# Reshaping a minibinder against a Pseudomonas histidine kinase

The binder covers a patch of a Pseudomonas histidine kinase made up of an exposed helix, a neighbouring strand and parts of the surrounding loops and helices. Hydrophobic side chains lie among polar and charged ones across this surface.

Target sequence: MHQPYVLIHQARPSHQILLHQALNAQGMFHVRISETSADLDACLNADHRPDLLILDHAMPTRAGLALLEQQHRTRALLFVGQATPERRNLAQEARNRGLWVLAELPWPLSMPSLQRALQALQVRPWRRIQTVTSAPHAH

Starting minibinder, 79 residues long: SRRRERERRRRRERILRLLRELLRRNGRTMPEDELREIARAAEEWERERRAQGLPPVDDEEIVKALLALVLSRIERRSA

In silico complex, binder last:
């Protein structure tokens, strides 16, 4: 299995479809969708762990923080959606914990921005994180 | 307004018919309320495609795009 394993955890089915189709358009076909917290926990505790976990940026803070305690089990995170202003920024919390956050992407999804984030995934661990090396902000 | 509602309902019913046929041919089933949720998600997906300037898709392409979500839900419940 040489393709990255991507796990999508998003609350809305329309967003799950959009992300799955966008990943397929980028040549990523090892994609699973996790809809519930229990299903997410099962996927993250399985022997074959995701290389990329795509999280709903608007997920409840408590659930998000609990998830971040486990995320040393994945290589990278991608947050899609809008963080609630009243809540802690889960992407920033992940960064504070030393986790690799490829990007924070809002809806509607920018395909160029997604492509740039996914390209960074292809070059780790023996290369620099390209999102950190002053790549332009592309949409 | 009633006209747009009828047209949306008619399209949703076509998508549902195609999804049911696809499931039947593959020996699978899914509760009707989940199928209707998935069909509504397809409508939202199309609106977001138009907002991004992407070309429209026909009903067969919609059903194909939904297949991954449908199979994921069946696998999670069956496994």
């Amino acid at each position: 299995m040489h393709q990255p394993y991507v796990l999508i955890h998003q609350a809305r089915p329309s967003h799950q479809i959009l992300l799955h189709q966008a990943l397929n358009a980028q040549g990523m076909f090892h994609v699973r969708i996790s809809e519930t917290s229990a299903d997410l926990d099962a996927c993250l505790n399985a022997d074959h762990r995701p290389d990329l976990l795509i999280l709903d940026h608007a997920m409840p803070t408590r659930a998000g923080l609990a998830l971040l305690e486990q995320q040393h089990r994945t290589r990278a995170l991608l947050f899609v959606g809008q963080a609630t202003p009243e809540r802690r920024n889960l992407a920033q919390e992940a960064r504070n914990r030393g986790l690799w956050v490829l990007a924070e992407l809002p809806w509607p999804l920018s395909m160029p921005s997604l492509q740039r984030a996914l390209q960074a995934l292809q070059v780790r661990p023996w290369r620099r994180i390209q999102t950190v090396t002053s790549a332009p902000h592309a949409h | 307004s009633r006209r747009r509602e009828r047209e949306r309902r008619r399209r949703r019913e076509r998508i549902l018919r195609l999804l049911r046929e696809l499931l039947r041919r593959n020996g699978r089933t899914m509760p009707e309320d989940e199928l209707r949720e998935i069909a509504r998600a397809a409508e939202e997906w199309e609106r977001e495609r138009r907002a991004q300037g992407l070309p429209p898709v026909d009903d067969e392409e919609i059903v194909k795009a939904l297949l991954a979500l449908v199979l994921s839900r069946i696998e999670r419940r069956s496994a």

All structures and binding outcomes here come from computation, not from measurement. Each variant is made from the best design so far, the incumbent, and compared with it.

## W45M

With W45M, predicted binding is about unchanged, and the incumbent stays. Trp45, in the binder's second helix, rests against the target's Ile17 and Leu18. Methionine is also hydrophobic, but the variant cannot be placed reliably, so whether it covers the same residues is unknown.

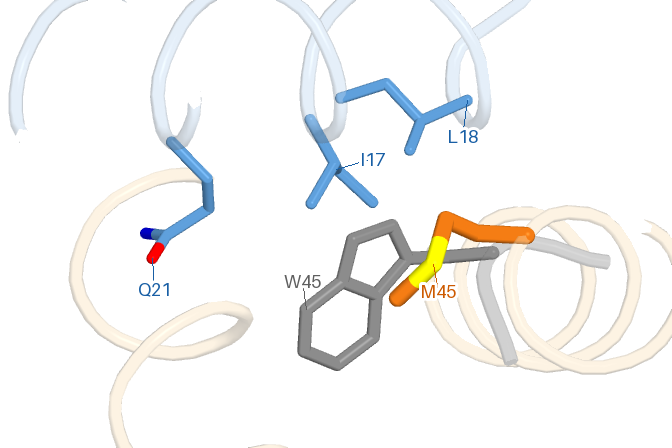
W45M overlaid on the incumbent's pose, with the old side chain gray, the new one orange and the target's Ile17, Leu18 and Gln21 blue. In every panel, a dashed line is a polar contact in that particular model; the text counts only contacts that most of the models share.

## A68S

A68S leaves the modelled interface about as good as before and is not kept. Ala68, in the binder's third helix, touches the target's His20, and serine turns this contact into a hydrogen bond. The bond may only repay the cost of taking the hydroxyl out of water.

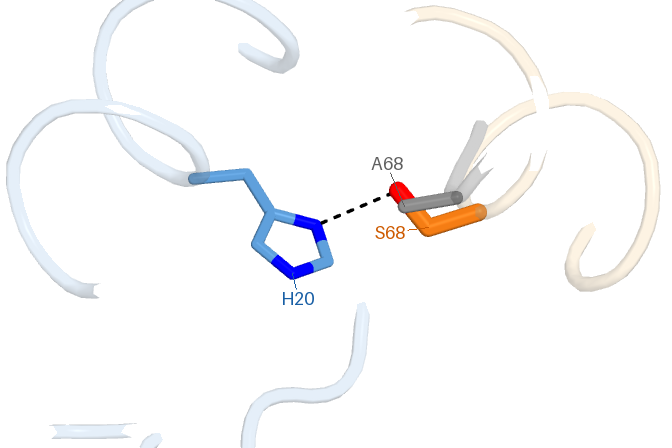
A68S beside the target's His20.

## L69A

The L69A variant is predicted to bind more weakly. Leu69, in the binder's third helix, spans the target's helical Ile17 and strand residue Ile33. No dependable pose emerges with alanine, whose methyl group is probably too short to bridge them.

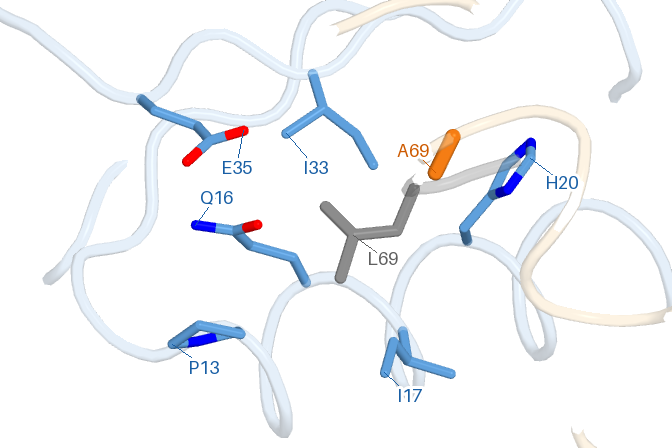
L69A overlaid on the incumbent's pose near the target's Ile17 and Ile33.

## A65T

A65T is expected to give a weaker binder. Ala65, also in the third helix, lies against the target's Gln21. Threonine adds a branch and a hydroxyl, but the variant's placement is uncertain and contacts cannot explain the loss.

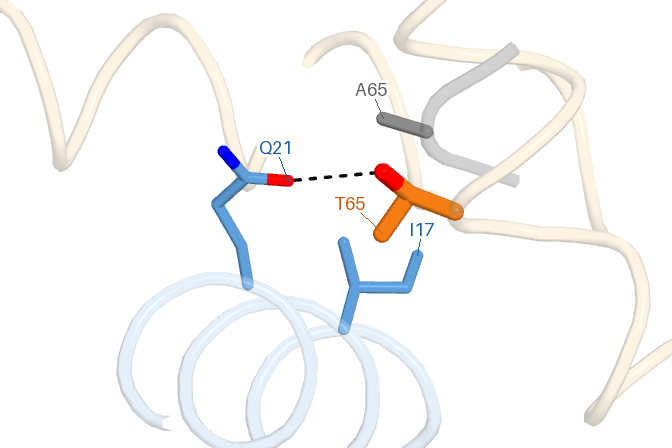
A65T near the target's Ile17 and Gln21.

## L66F and L69Q

When L66F and L69Q are combined, the modelled interface deteriorates. Both binder leucines contact the target's Ile17, and the variant has no well-defined pose. Phenylalanine may crowd the site, or polar glutamine may cover it poorly; the two effects cannot be separated.

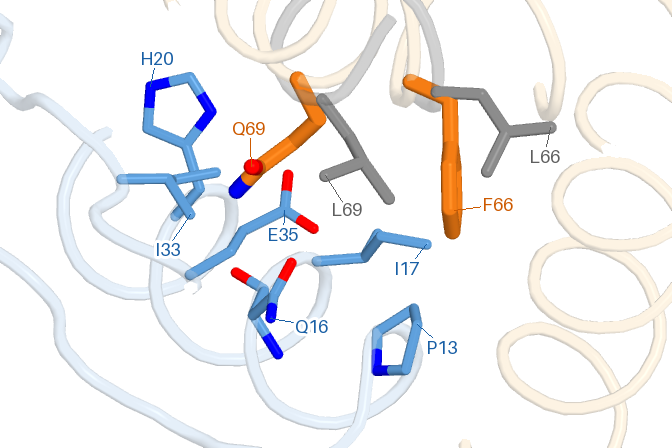
L66F and L69Q overlaid on the incumbent's pose near the target's Ile17 and Ile33.

## A65M

With A65M, the design is predicted to bind more weakly, so the starting sequence remains the incumbent. A long, flexible side chain replaces the methyl group facing the target's Gln21. It may fit poorly, though there is no trustworthy pose to confirm this.

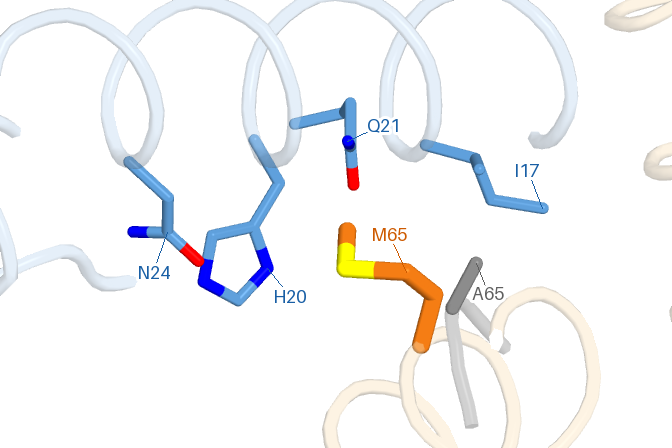
A65M among the target's Ile17, His20, Gln21 and Asn24.

## L69Y and R77P

The variant carrying L69Y and R77P is predicted to bind far more tightly and becomes the incumbent. Tyr69 keeps leucine's contacts with the target's Ile17 and Ile33, and also lies against Gln16 and hydrogen-bonds to it. Nearby, the binder's Ser72 gains a hydrogen bond to the target's His20, while Ser72 and Ile74 pair their backbones with that of Ile33.

Tyrosine plausibly suits this site because it offers a ring to the isoleucines and a polar tip to their surroundings. Binder position 77, in a loop, makes no lasting contact before or after, but proline could stiffen that loop, so neither swap earns sole credit.

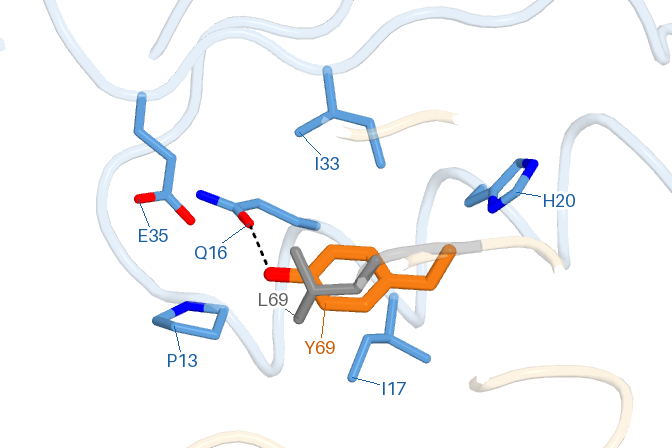
L69Y among the target's Gln16, Ile17, His20 and Ile33.

## W45M on the new incumbent

This time W45M is expected to make a much weaker binder, and it is dropped. The incumbent's Trp45 reaches the target's Ile17, Leu18 and Gln21, whereas methionine reaches only the first two. The broad indole ring seems to matter more in this arrangement: a swap that is neutral in one background can be costly in another.

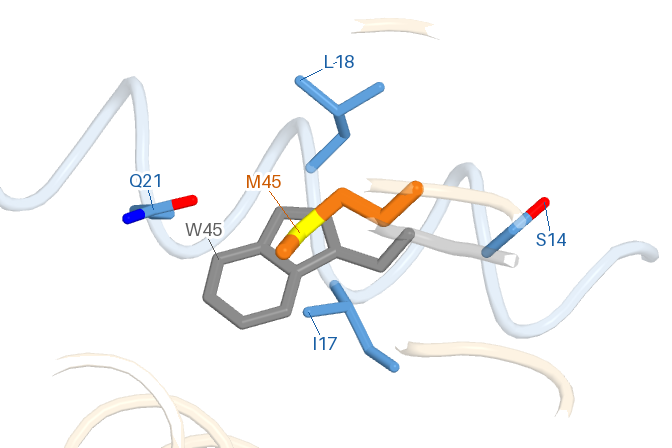
W45M facing the target's Ser14, Ile17, Leu18 and Gln21.

## A65I and E75G

With A65I and E75G, the modelled interface improves, and both are carried forward. Ile65 retains the contact with the target's Gln21. In the binder's terminal loop, Glu75 only grazes the target's Asp39, and glycine just brushes Arg32. The binder's Glu37 gains contact with the target's Pro13, while Ile74 loses contact with the target's Ser34.

Isoleucine may fill space better, or removing glutamate may ease repulsion from Asp39. Threonine and methionine fare worse at position 65 in the starting background, so added bulk is no general explanation.

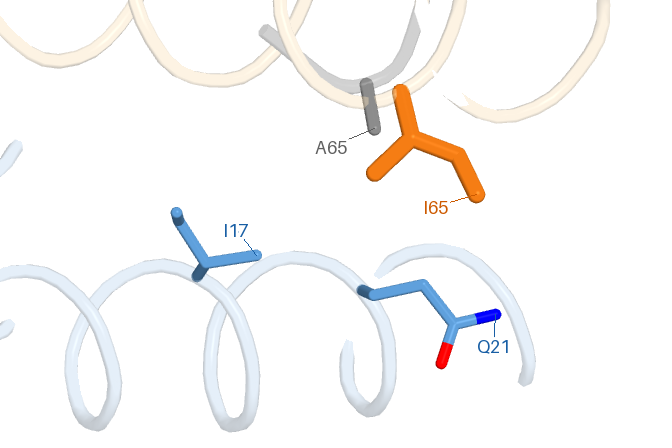
A65I near the target's Ile17 and Gln21.

## A41F and E44S

A41F with E44S makes the modelled interface deteriorate sharply. In the binder's second helix, Ala41 touches the target's Pro13 and Ser14, whereas phenylalanine touches Pro13 and Ile17. Serine gives up Glu44's salt bridge to the target's Arg12 and hydrogen bond to Ser14. Crowding by the ring, lost polar contacts or both may be responsible.

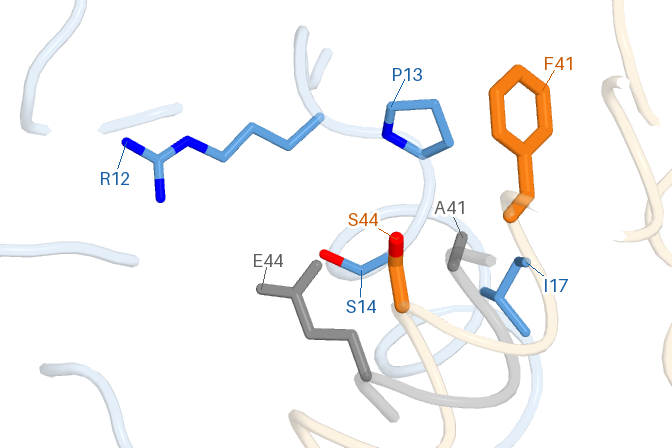
A41F and E44S beside the target's Arg12, Pro13, Ser14 and Ile17.

## R73M and A79V

The variant with R73M and A79V is predicted to bind far more weakly. The binder's loop residue Arg73 leans on the target's Ile33 and forms a salt bridge with Glu35, while terminal Ala79 makes no persistent contact. Losing the charge is a plausible cause, but the swaps are paired and the resulting pose is unreliable.

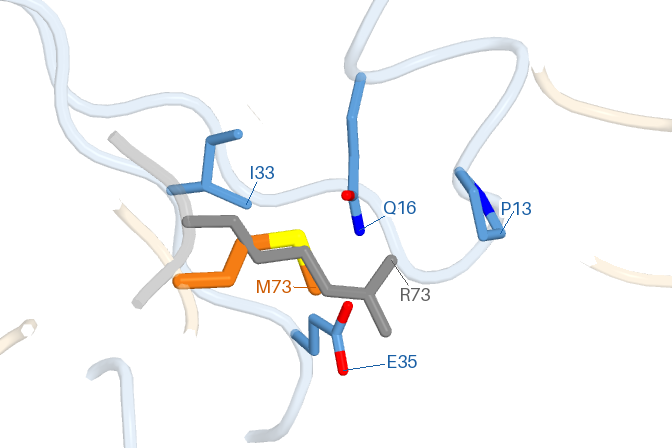
R73M near the target's Ile33 and Glu35.

## Q52M

Q52M is expected to give a stronger binder, and this variant becomes the incumbent. Gln52, in the second helix, hydrogen-bonds to the backbone of the target's Leu109. Methionine instead settles against Leu18 and Met111, suggesting that hydrophobic contact is worth more here than that bond. The target's Ser14 also switches hydrogen-bond partner from the binder's Glu44 to Glu48.

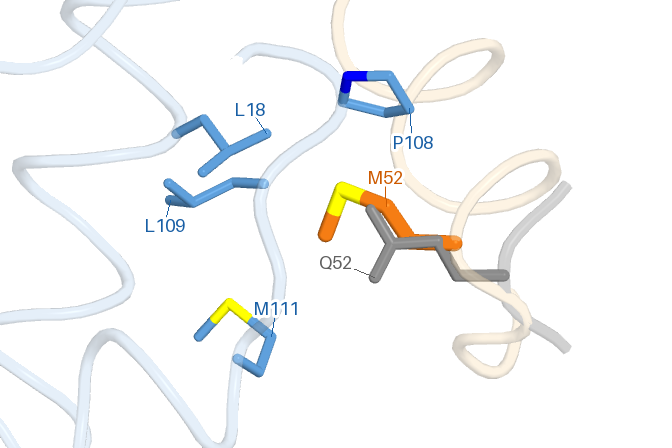
Q52M among the target's Leu18, Pro108, Leu109 and Met111.

## I74M and R76Q

Predicted binding hardly changes with I74M and R76Q, and neither is kept. The binder's Ile74 contacts the target's Arg32, Ile33, Asp39 and Cys43, and Arg76 forms a salt bridge with Glu35. Neither replacement holds a steady contact, and the backbone pairing with Ile33 is lost, although Tyr69 gains contact with the target's His20. The contacts do not explain why these losses cost so little.

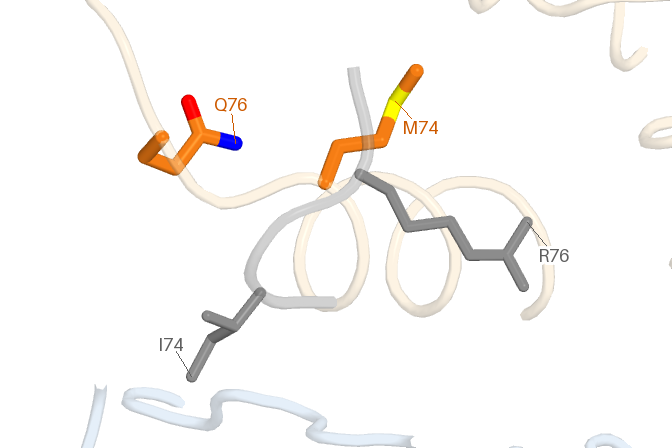
I74M and R76Q, with the old binder overlaid on the new pose and no target residue close enough to draw.

## R73W and G75K

Together, R73W and G75K are expected to yield a much weaker binder. In this incumbent Arg73 touches only the target's Ile33; tryptophan adds Pro13, Gln16 and Glu35. Lys75 loses glycine's faint contact with the target's Asp39. Elsewhere, the binder's Glu48 loses its bond to Ser14 and Ile74 leaves Asp39. The large ring may win its contacts by unsettling its neighbours, or the loop may need glycine's flexibility.

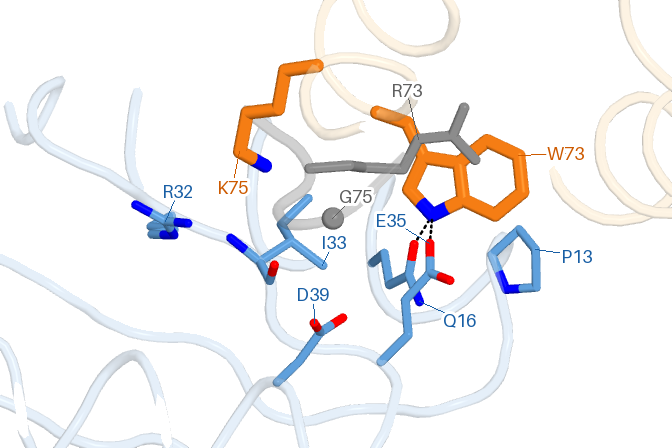
R73W and G75K near the target's Pro13, Gln16, Ile33, Glu35 and Asp39.

## L54V and L66V

The modelled interface deteriorates with L54V and L66V. Binder loop position 54 loses its contact with the target's Met111, and position 66 now only skims Ile17. The binder's Met52 also trades Met111 for Pro108. Valine is probably too short at one or both sites.

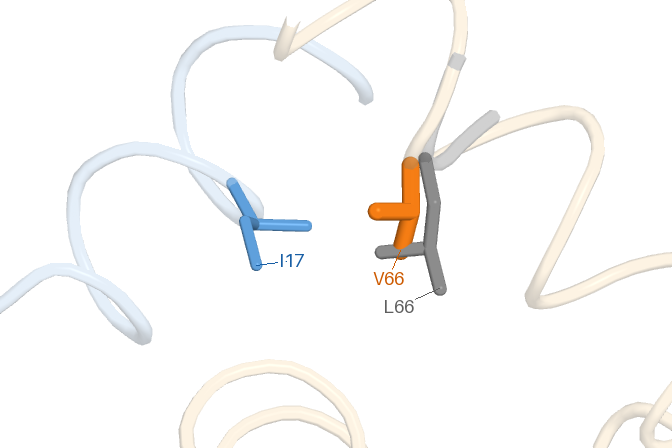
L66V beside the target's Ile17.

## E44D

E44D is predicted to bind about as tightly as the incumbent, which stays. The shorter aspartate loses the salt bridge to the target's Arg12 and scarcely reaches Ser14. That bridge therefore seems to contribute little, as is common for charge pairs exposed to water.

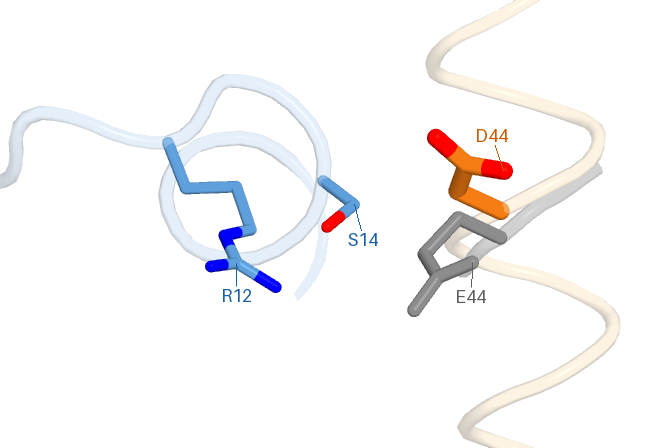
E44D beside the target's Arg12 and Ser14.

## Q52M, A65I, L69Y, E75G and R77P together

The best design carries these five swaps and is predicted to bind far more tightly than the starting design, with a confidently modelled interface.

Final sequence: SRRRERERRRRRERILRLLRELLRRNGRTMPEDELREIARAAEEWERERRAMGLPPVDDEEIVKILLAYVLSRIGRPSA

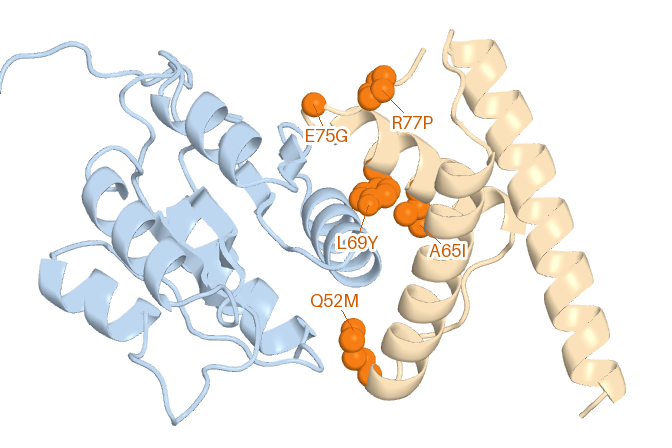
The final complex, with the target pale blue, the binder pale orange and side chains that differ from the start as orange spheres.

## What this target wants from a binder

The predictions favor broad hydrophobic cover of the target's Ile17, Leu18, Ile33 and Met111. The binder supplies it with a large ring at position 45, methionine at 52, leucines at 54 and 66, and tyrosine at 69, which also bonds to the target's Gln16. Around this core, the binder's Ile65 meets Gln21, and Ser72 hydrogen-bonds to His20 and the target's strand. Tyr69 and Ile65 are supported only alongside their respective partners, Pro77 and Gly75.

The predictions disfavor trimming the core side chains. Paired swaps also suggest keeping position 41 small and retaining Arg73, whereas aspartate at 44 and the combined changes at 74 and 76 are tolerated. Extra contacts or hydrogen bonds do not by themselves predict tighter binding.